# Tuning an antibody Fv against a DUF1492 protein

The target is a DUF1492 domain-containing protein from Lactobacillales. The site combines an acidic stretch of helix and loop with the protein's C-terminal tail.

Target sequence: MTPKEYLKQTDAMKKHINSLEVDLEEMRALSCSVSAVRYGEERINSGTKNTEAPFIRSLERIAEMESKIEQAKQGLLNLKLTISELIDTLDDVDERAVLRARYVNGKSWSVIAKQMCYSQSTVHRIHANALKHFPTLN

Starting Fv, heavy and light variable domains: VH: EVQLVQSGAEVKKPGSSVKVSCKASGGTFKYYLYSWVRQAPGQGLEWMGGIAVSYGTTNYAQKFQGRVTITADESTSTAYMELSSLRSEDTAVYYCARSGIKGLHLNIWGQGTLVTVSS VL: NFMLTQPHSVSESPGKTVTISCTRSSGSITDNNIYWYQQRPGSAPTTVIYRNDKRPSGVPDRFSGSIDSSSNSASLTISGLKTEDEADYYCQSEDSSIYFVVFGGGTKLTVL

In silico complex, binder last:
Amino acid sequence: MTPKEYLKQTDAMKKHINSLEVDLEEMRALSCSVSAVRYGEERINSGTKNTEAPFIRSLERIAEMESKIEQAKQGLLNLKLTISELIDTLDDVDERAVLRARYVNGKSWSVIAKQMCYSQSTVHRIHANALKHFPTLN
Amino acid sequence: EVQLVQSGAEVKKPGSSVKVSCKASGGTFKYYLYSWVRQAPGQGLEWMGGIAVSYGTTNYAQKFQGRVTITADESTSTAYMELSSLRSEDTAVYYCARSGIKGLHLNIWGQGTLVTVSS
Amino acid sequence: NFMLTQPHSVSESPGKTVTISCTRSSGSITDNNIYWYQQRPGSAPTTVIYRNDKRPSGVPDRFSGSIDSSSNSASLTISGLKTEDEADYYCQSEDSSIYFVVFGGGTKLTVL
């Protein structure tokens, strides 16, 4: 795995977490709609166990998704902590600043250039040198 | 800000061993190389060896043929250098110094530990 | 398995320029990075040049580093020499693939 591929994992994990959060919102909306229909019918036809099984299964799926999202968020935090430590091994202040801004803090190249008072071409040159010096874990 | 704090001065007899510690404080320990460099009175810097902490990989200068052992303890963020079969010529200041693994710039140095070997 | 050779001593007057050489015995001087350290009596070395020609924050711009592949050497140049520049200077190179460090023999700079 190249240093760039390793560092870009933060973007991929954030996209994955966002996708799961959208899925969870939909699951909660569907569970609420199912529960409202089932509760209305249960007030009229109390005691039917078939209406509880779909509702309970929906709650179990929601809990599973919530756990999955929390595990993914913890994984992203751990990855960012490791990446931050690896960045700190680089000698050059500008190389550390560019990698941290891009891969830990998620800033765009134009924002990084503005904040560091460099041209975008200078920032890309610093980034290329930083990748050369970035340690592999092997 | 990272500092390297070494153990205190030692007086040793010929034939004995010394173990010098180097504690990294104020930063991470794991992803660095820790080198040991000695300097006899009036002499130049002499690299003894180093340890890449995350890999547990050591390398030693040939001159110290089996007399030096460099270790690291991640739980205490401390590197160690043990030099055995001491001679009077081993009287020196012993430094630890930290570098990255890609480019071995010794950019942080400990304060040095004076080891005196005398009868 | 290469050596770095420095002159034992150099001297020069305040305000002048001094150059300290560091010659590599085998392989090319360009194969590995060169670092320069200043050491005053009783103190640990401090970096004045890293990665051939770069200055750490706080090091005056009158310190410069260069590489000359034709003579297989690196140089530390100190312009506008000050009495506080009197110290020992060491060049250092490396082989990071095997975690190996090489020092030059050191140069005593005297400012007369």

Numbering runs sequentially along each chain, not by an antibody scheme. Binder residues are marked heavy or light. However believable they look, the structures and binding effects here are all computed, not measured. Each step edits the incumbent, meaning the best design so far, and is judged against it.

## The tail and the Asp91 loop

Step 1 combines heavy p.Tyr55Phe with light p.Tyr50Met. Heavy Tyr55, in CDR-H2, hydrogen bonds to the backbone of target Thr136 and lies against target Asn138, while light Tyr50, a framework residue, rests on target Asp91. The pair is predicted to be strongly deleterious and is dropped. The variant cannot be placed reliably on the target, so its contacts are unknown. One edit removes a hydroxyl and the other a whole phenol ring, and either could be responsible.

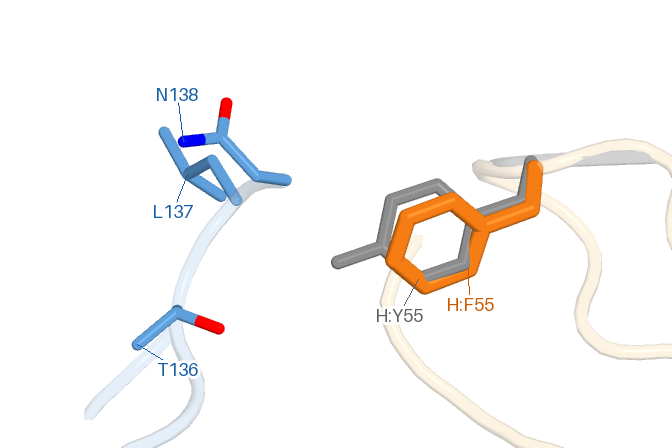
Heavy p.Tyr55Phe is overlaid on the earlier pose, with the old side chain in gray, the new one in orange, and target Thr136, Leu137 and Asn138 in blue. Each close-up shows one of several predicted models, with close polar atoms joined by dashes; the text counts only contacts that most of the models share.

Step 2 makes light p.Tyr50Pro alone, again replacing the ring beside target Asp91. This is predicted to be highly deleterious, and the starting design stays. No dependable complex emerges. Proline may distort the local backbone, but like methionine it also lacks the ring, which suggests that the aromatic contact matters.

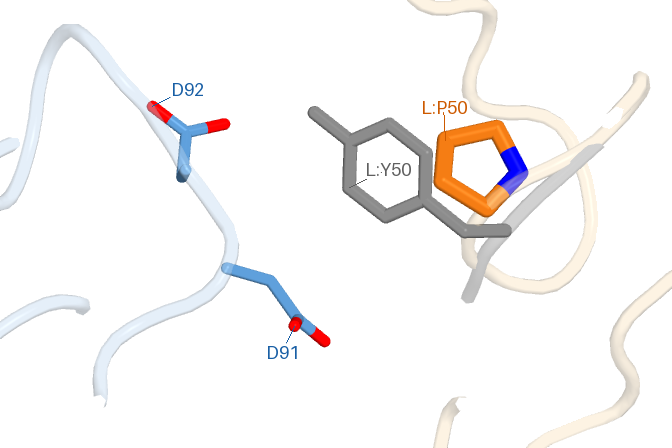
Light p.Tyr50Pro is superimposed on the earlier pose near target Asp91 and Asp92.

## CDR-H3 at His133 and Asp91

Step 3 is heavy p.Gly103Thr, at a CDR-H3 glycine with no lasting target contact. The edit is predicted to be strongly beneficial, and the variant becomes the incumbent. The threonine sits against target His133. It probably fills space that glycine leaves empty, and its branched side chain may also restrain the loop.

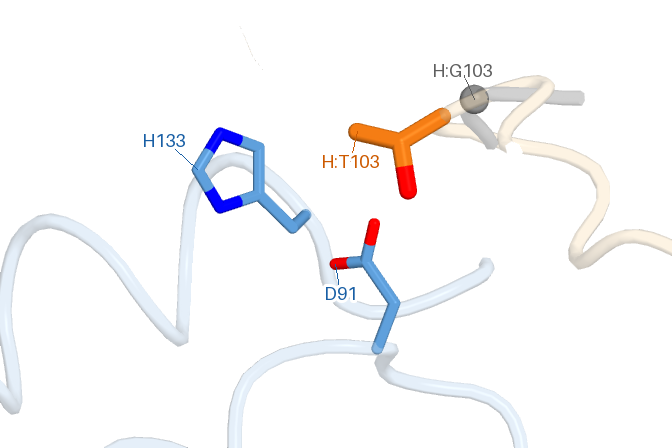
Heavy p.Gly103Thr is shown with target Asp91 and His133.

In step 4, heavy p.His105Glu replaces a CDR-H3 histidine that touches target Asp91 and hydrogen bonds to it. A large deleterious effect is predicted, so the histidine stays. There is no trustworthy structure to inspect, but repulsion between the new carboxylate and the target's aspartate is a likely cause.

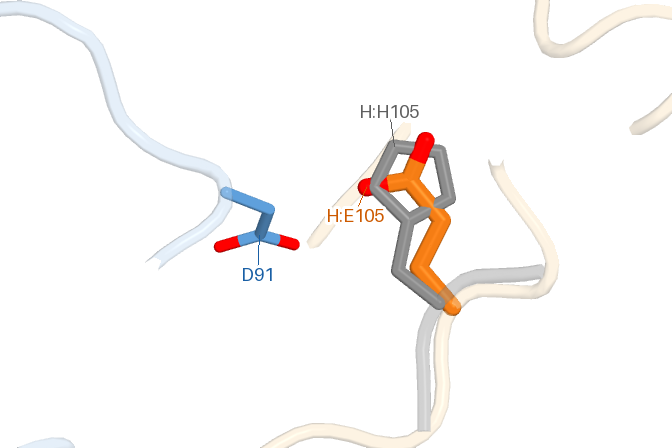
Heavy p.His105Glu is laid over the earlier pose beside target Asp91.

## CDR-H2 and the light-chain loops

Step 5 pairs heavy p.Ser54Val in CDR-H2 with light p.Ser96Val in CDR-L3. Neither serine touches the target consistently. Together the edits are predicted to be beneficial, and both are carried forward alongside heavy Thr103. Heavy Val54 now meets target Leu137, while light Val96 still has no regular partner on the target. Heavy Tyr55 gives up its bond to target Thr136 and its packing against target Asn138. The new hydrophobic contact is a plausible source of the gain, although neither edit is tested alone.

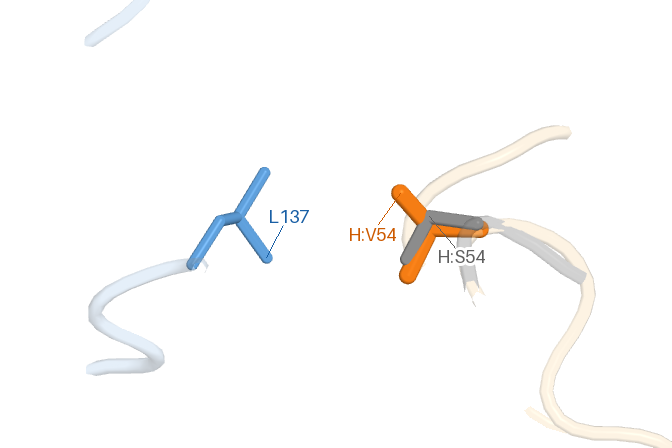
Heavy p.Ser54Val appears next to target Leu137.

Step 6 introduces light p.Tyr35Arg in CDR-L1, where the tyrosine only grazes target Asp91. It is predicted to be severely deleterious and is not kept. The arginine's contact with that aspartate is just as marginal. Light Arg51 loses its salt bridge to target Asp91 and its hydrogen bond to target His133, and heavy Ile101 comes off target Pro135. In exchange, light Arg51 and Lys54 pair with target Asp92, and heavy Tyr55 regains its backbone bond. The tyrosine may help position its neighbours, a role that the new salt bridges apparently cannot replace.

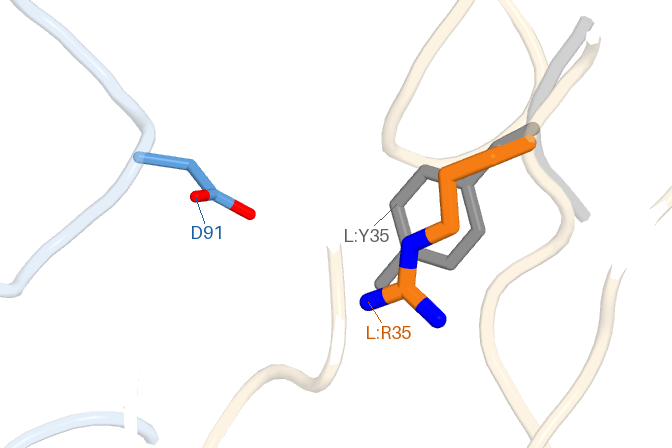
Light p.Tyr35Arg is drawn with target Asp91.

## The heavy-chain loops along the helix and tail

Step 7 tests heavy p.Tyr32Ser in CDR-H1, where the incumbent's tyrosine leans on target Thr89. The prediction is strongly deleterious, leaving the incumbent in place. Serine hardly reaches the threonine. Heavy Val54 also loses target Leu137, while heavy Tyr55 recovers its bond to target Thr136. A large side chain seems necessary to span the gap to the helix.

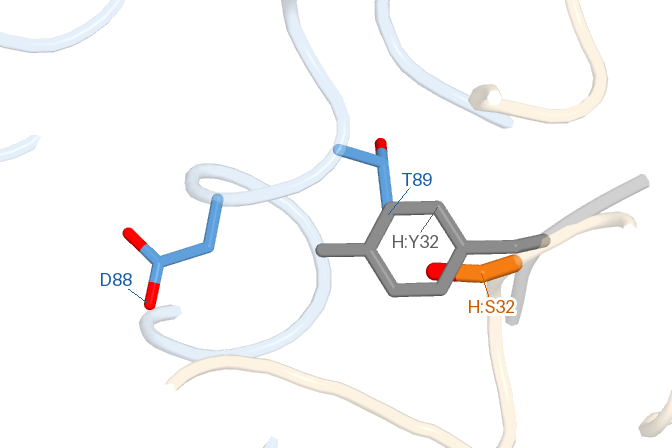
Heavy p.Tyr32Ser is shown beside target Asp88 and Thr89.

Step 8 joins heavy p.Tyr31Arg to heavy p.Tyr55Phe. Heavy Tyr31, in CDR-H1, nestles against target Glu85, Leu86 and Leu137, whereas heavy Tyr55 by now only brushes target Thr136, Leu137 and Asn138. The combination is predicted to be highly deleterious and is discarded. No binding arrangement can be assigned with confidence. Losing the ring that links helix and tail is the likelier problem, but this step cannot separate the edits.

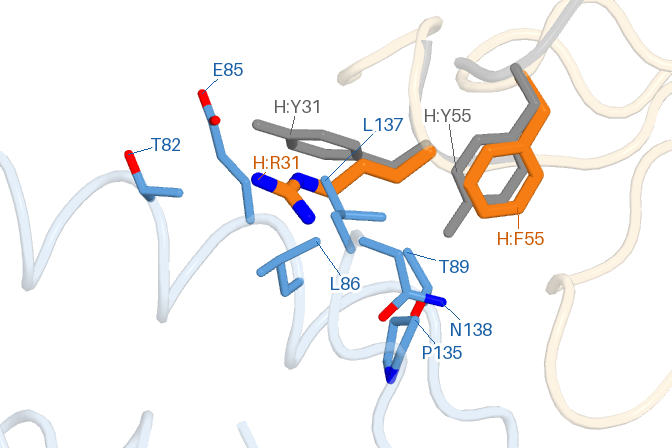
Heavy p.Tyr31Arg and p.Tyr55Phe are overlaid on the earlier pose among target residues including Glu85, Leu86, Leu137 and Asn138.

Step 9 alters CDR-H3 with heavy p.Lys102Tyr and heavy p.His105Lys. The original lysine lies along target His133 and Pro135, and the histidine bonds to target Asp91. A strongly deleterious outcome is predicted, and neither edit is retained. The modelled complex is too uncertain to explain why. A rigid ring may fit poorly where lysine can bend, or the new lysine may miss the histidine's hydrogen-bond geometry despite its complementary charge.

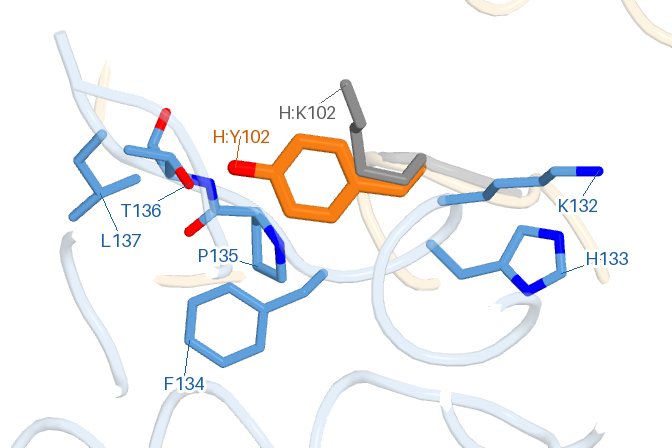
Heavy p.Lys102Tyr is placed on the earlier pose alongside target Lys132 through Leu137.

Step 10, heavy p.Gly100Ala, adds a methyl group to a CDR-H3 glycine in faint contact with target Thr89. The edit is predicted to be deleterious, so glycine remains. Alanine contacts the threonine no better. Heavy Ile101 and Lys102 both leave target Pro135, and heavy Val54 leaves target Leu137. Hydrogen bonds appear from heavy Tyr55 to the backbone of target Thr136 and from heavy Thr103 to target Asp91. The methyl may reshape the loop, trading nonpolar packing for less useful polar contacts.

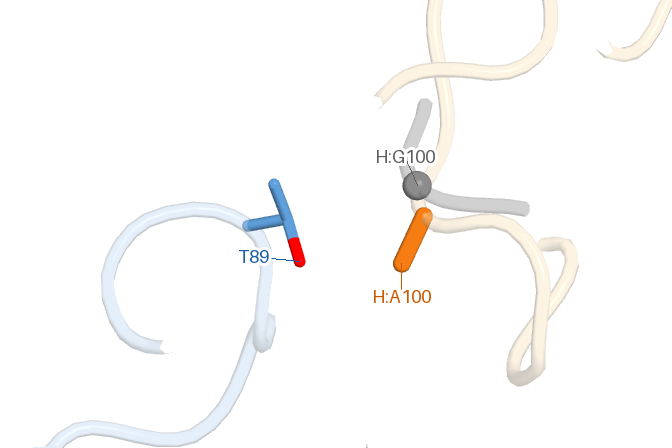
Heavy p.Gly100Ala is pictured with target Thr89.

With heavy p.Tyr31Leu, step 11 replaces only the ring that contacts target Glu85, Leu86 and Leu137. This is predicted to be severely deleterious, and the tyrosine is kept. The variant finds no convincing position on the target. Hydrophobicity alone seems insufficient here, perhaps because leucine lacks tyrosine's reach and flat face.

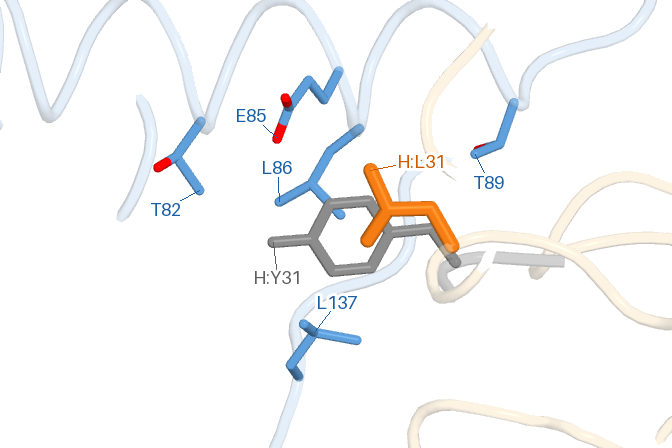
Heavy p.Tyr31Leu is superimposed on the earlier pose with target Thr82, Glu85, Leu86, Thr89 and Leu137.

## The acidic patch and its surroundings

Step 12 combines heavy p.Tyr32Arg with light p.Arg51Lys. The tyrosine rests on target Thr89. Light Arg51, in CDR-L2, forms salt bridges with target Asp91 and Glu95, and both touches and hydrogen bonds to target His133. The pair is predicted to be strongly deleterious and is set aside. Its contacts cannot be read reliably. Lysine keeps the charge but lacks the broad guanidinium group that can engage several partners at once, though the lost heavy-chain ring could equally explain the result.

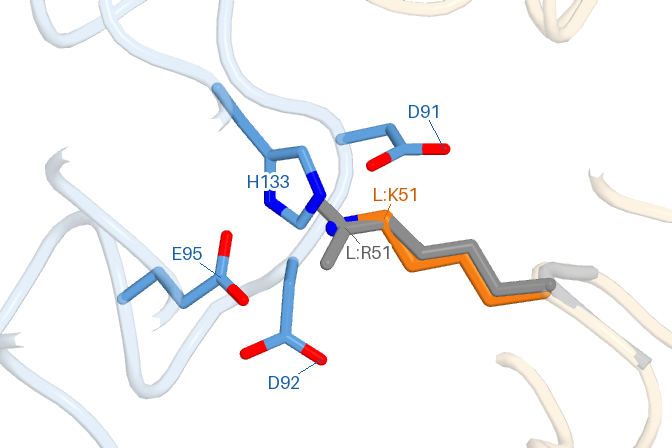
Light p.Arg51Lys is laid over the earlier pose with target Asp91, Asp92, Glu95 and His133.

Step 13 makes light p.Arg51Trp by itself, removing the same arginine from among target Asp91, Glu95 and His133. The predicted effect is highly deleterious, and the incumbent stands. Tryptophan contacts all of those residues as well as target Asp92, but cannot form salt bridges. Heavy Thr103 and Asn107 gain hydrogen bonds to target Asp91, while light Tyr50 loses its packing against target Asp92. Covering carboxylates without balancing their charge is probably costly.

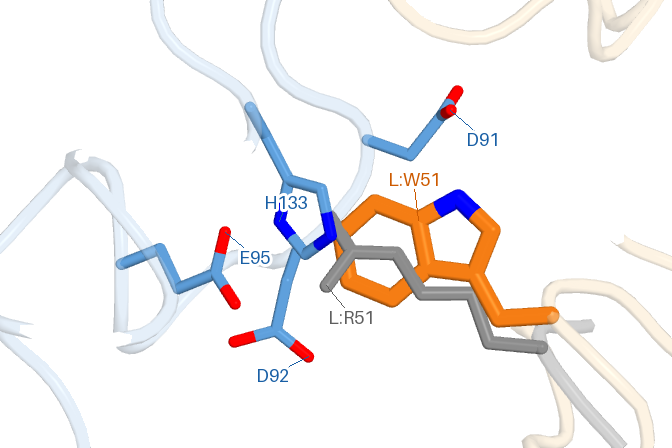
Light p.Arg51Trp is shown among target Asp91, Asp92, Glu95 and His133.

Step 14 tries heavy p.His105Arg at the histidine bonded to target Asp91. It is predicted to be roughly neutral, so the incumbent keeps histidine. Arginine still lies against that aspartate and now hydrogen bonds to its backbone, while heavy Thr103 gains a bond to the same residue. No salt bridge appears, which suggests that a well-placed donor matters more here than added positive charge.

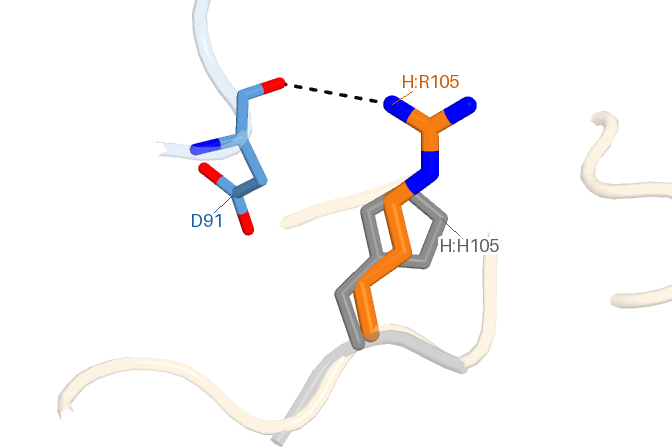
Heavy p.His105Arg is drawn beside target Asp91.

Step 15 brings together heavy p.Val54Tyr and light p.Lys54Arg. The valine contacts target Leu137, and the lysine, in CDR-L2, just skims target Asp92. The result is predicted to be about neutral, and neither edit is adopted. Heavy Tyr54 preserves the leucine contact, and light Arg54 forms salt bridges with target Asp92 and Glu95. The contacts do not explain the lack of gain. The bridges may only repay the cost of shedding water, or the edits may offset each other.

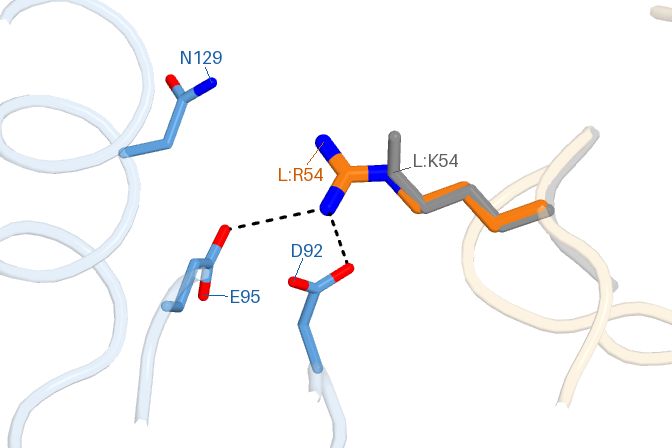
Light p.Lys54Arg appears with target Asp92, Glu95 and Asn129.

Step 16 pairs heavy p.Tyr32Arg with heavy p.Lys102Val, replacing the ring on target Thr89 and the long side chain across target His133 and Pro135. This is predicted to be strongly deleterious, and the incumbent is unchanged. No credible bound structure results. Valine may be too short to cover the tail, or arginine may be a poor substitute for the ring, but neither edit is isolated.

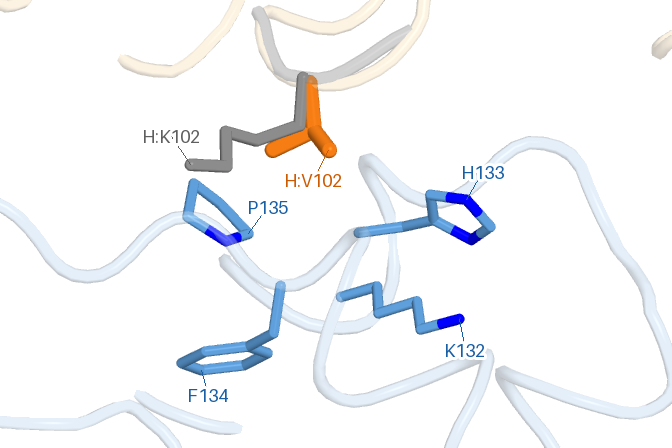
Heavy p.Lys102Val is overlaid on the earlier pose near target Lys132, His133, Phe134 and Pro135.

## The whole interface

The best design overall comes from step 5 and carries heavy p.Ser54Val, heavy p.Gly103Thr and light p.Ser96Val. Relative to the start, this set is predicted to be strongly beneficial, and its interface is modelled with confidence.

Final Fv: VH: EVQLVQSGAEVKKPGSSVKVSCKASGGTFKYYLYSWVRQAPGQGLEWMGGIAVVYGTTNYAQKFQGRVTITADESTSTAYMELSSLRSEDTAVYYCARSGIKTLHLNIWGQGTLVTVSS VL: NFMLTQPHSVSESPGKTVTISCTRSSGSITDNNIYWYQQRPGSAPTTVIYRNDKRPSGVPDRFSGSIDSSSNSASLTISGLKTEDEADYYCQSEDVSIYFVVFGGGTKLTVL

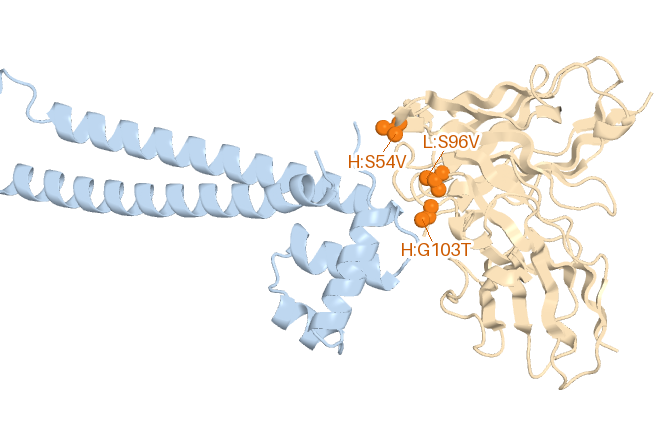
The final complex shows the target in pale blue and the binder in pale orange, with side chains that differ from the start as orange spheres.

Along the target's helix and tail, the predictions favor close packing. That means tyrosines at heavy 31 and 32, a hydrophobic side chain at heavy 54 against target Leu137, and heavy Ile101 and Lys102 over target Pro135. Threonine at heavy 103, against target His133, is the one gain traced to a single edit. Support for heavy Val54 and Lys102 comes from paired edits.

At the acidic patch, they favor arginine at light 51 to bridge target Asp91 and Glu95, tyrosine at light 50, and a hydrogen-bond donor such as histidine or arginine at heavy 105.

They disfavor an acid facing target Asp91, nonaromatic replacements for the CDR-H1 tyrosines, and uncharged bulk in place of light Arg51. Heavy Gly100 and light Tyr35 also look worth keeping, even though they scarcely meet the target. Extra hydrogen bonds or salt bridges bring no predicted benefit in these variants when they come at the expense of the existing contacts.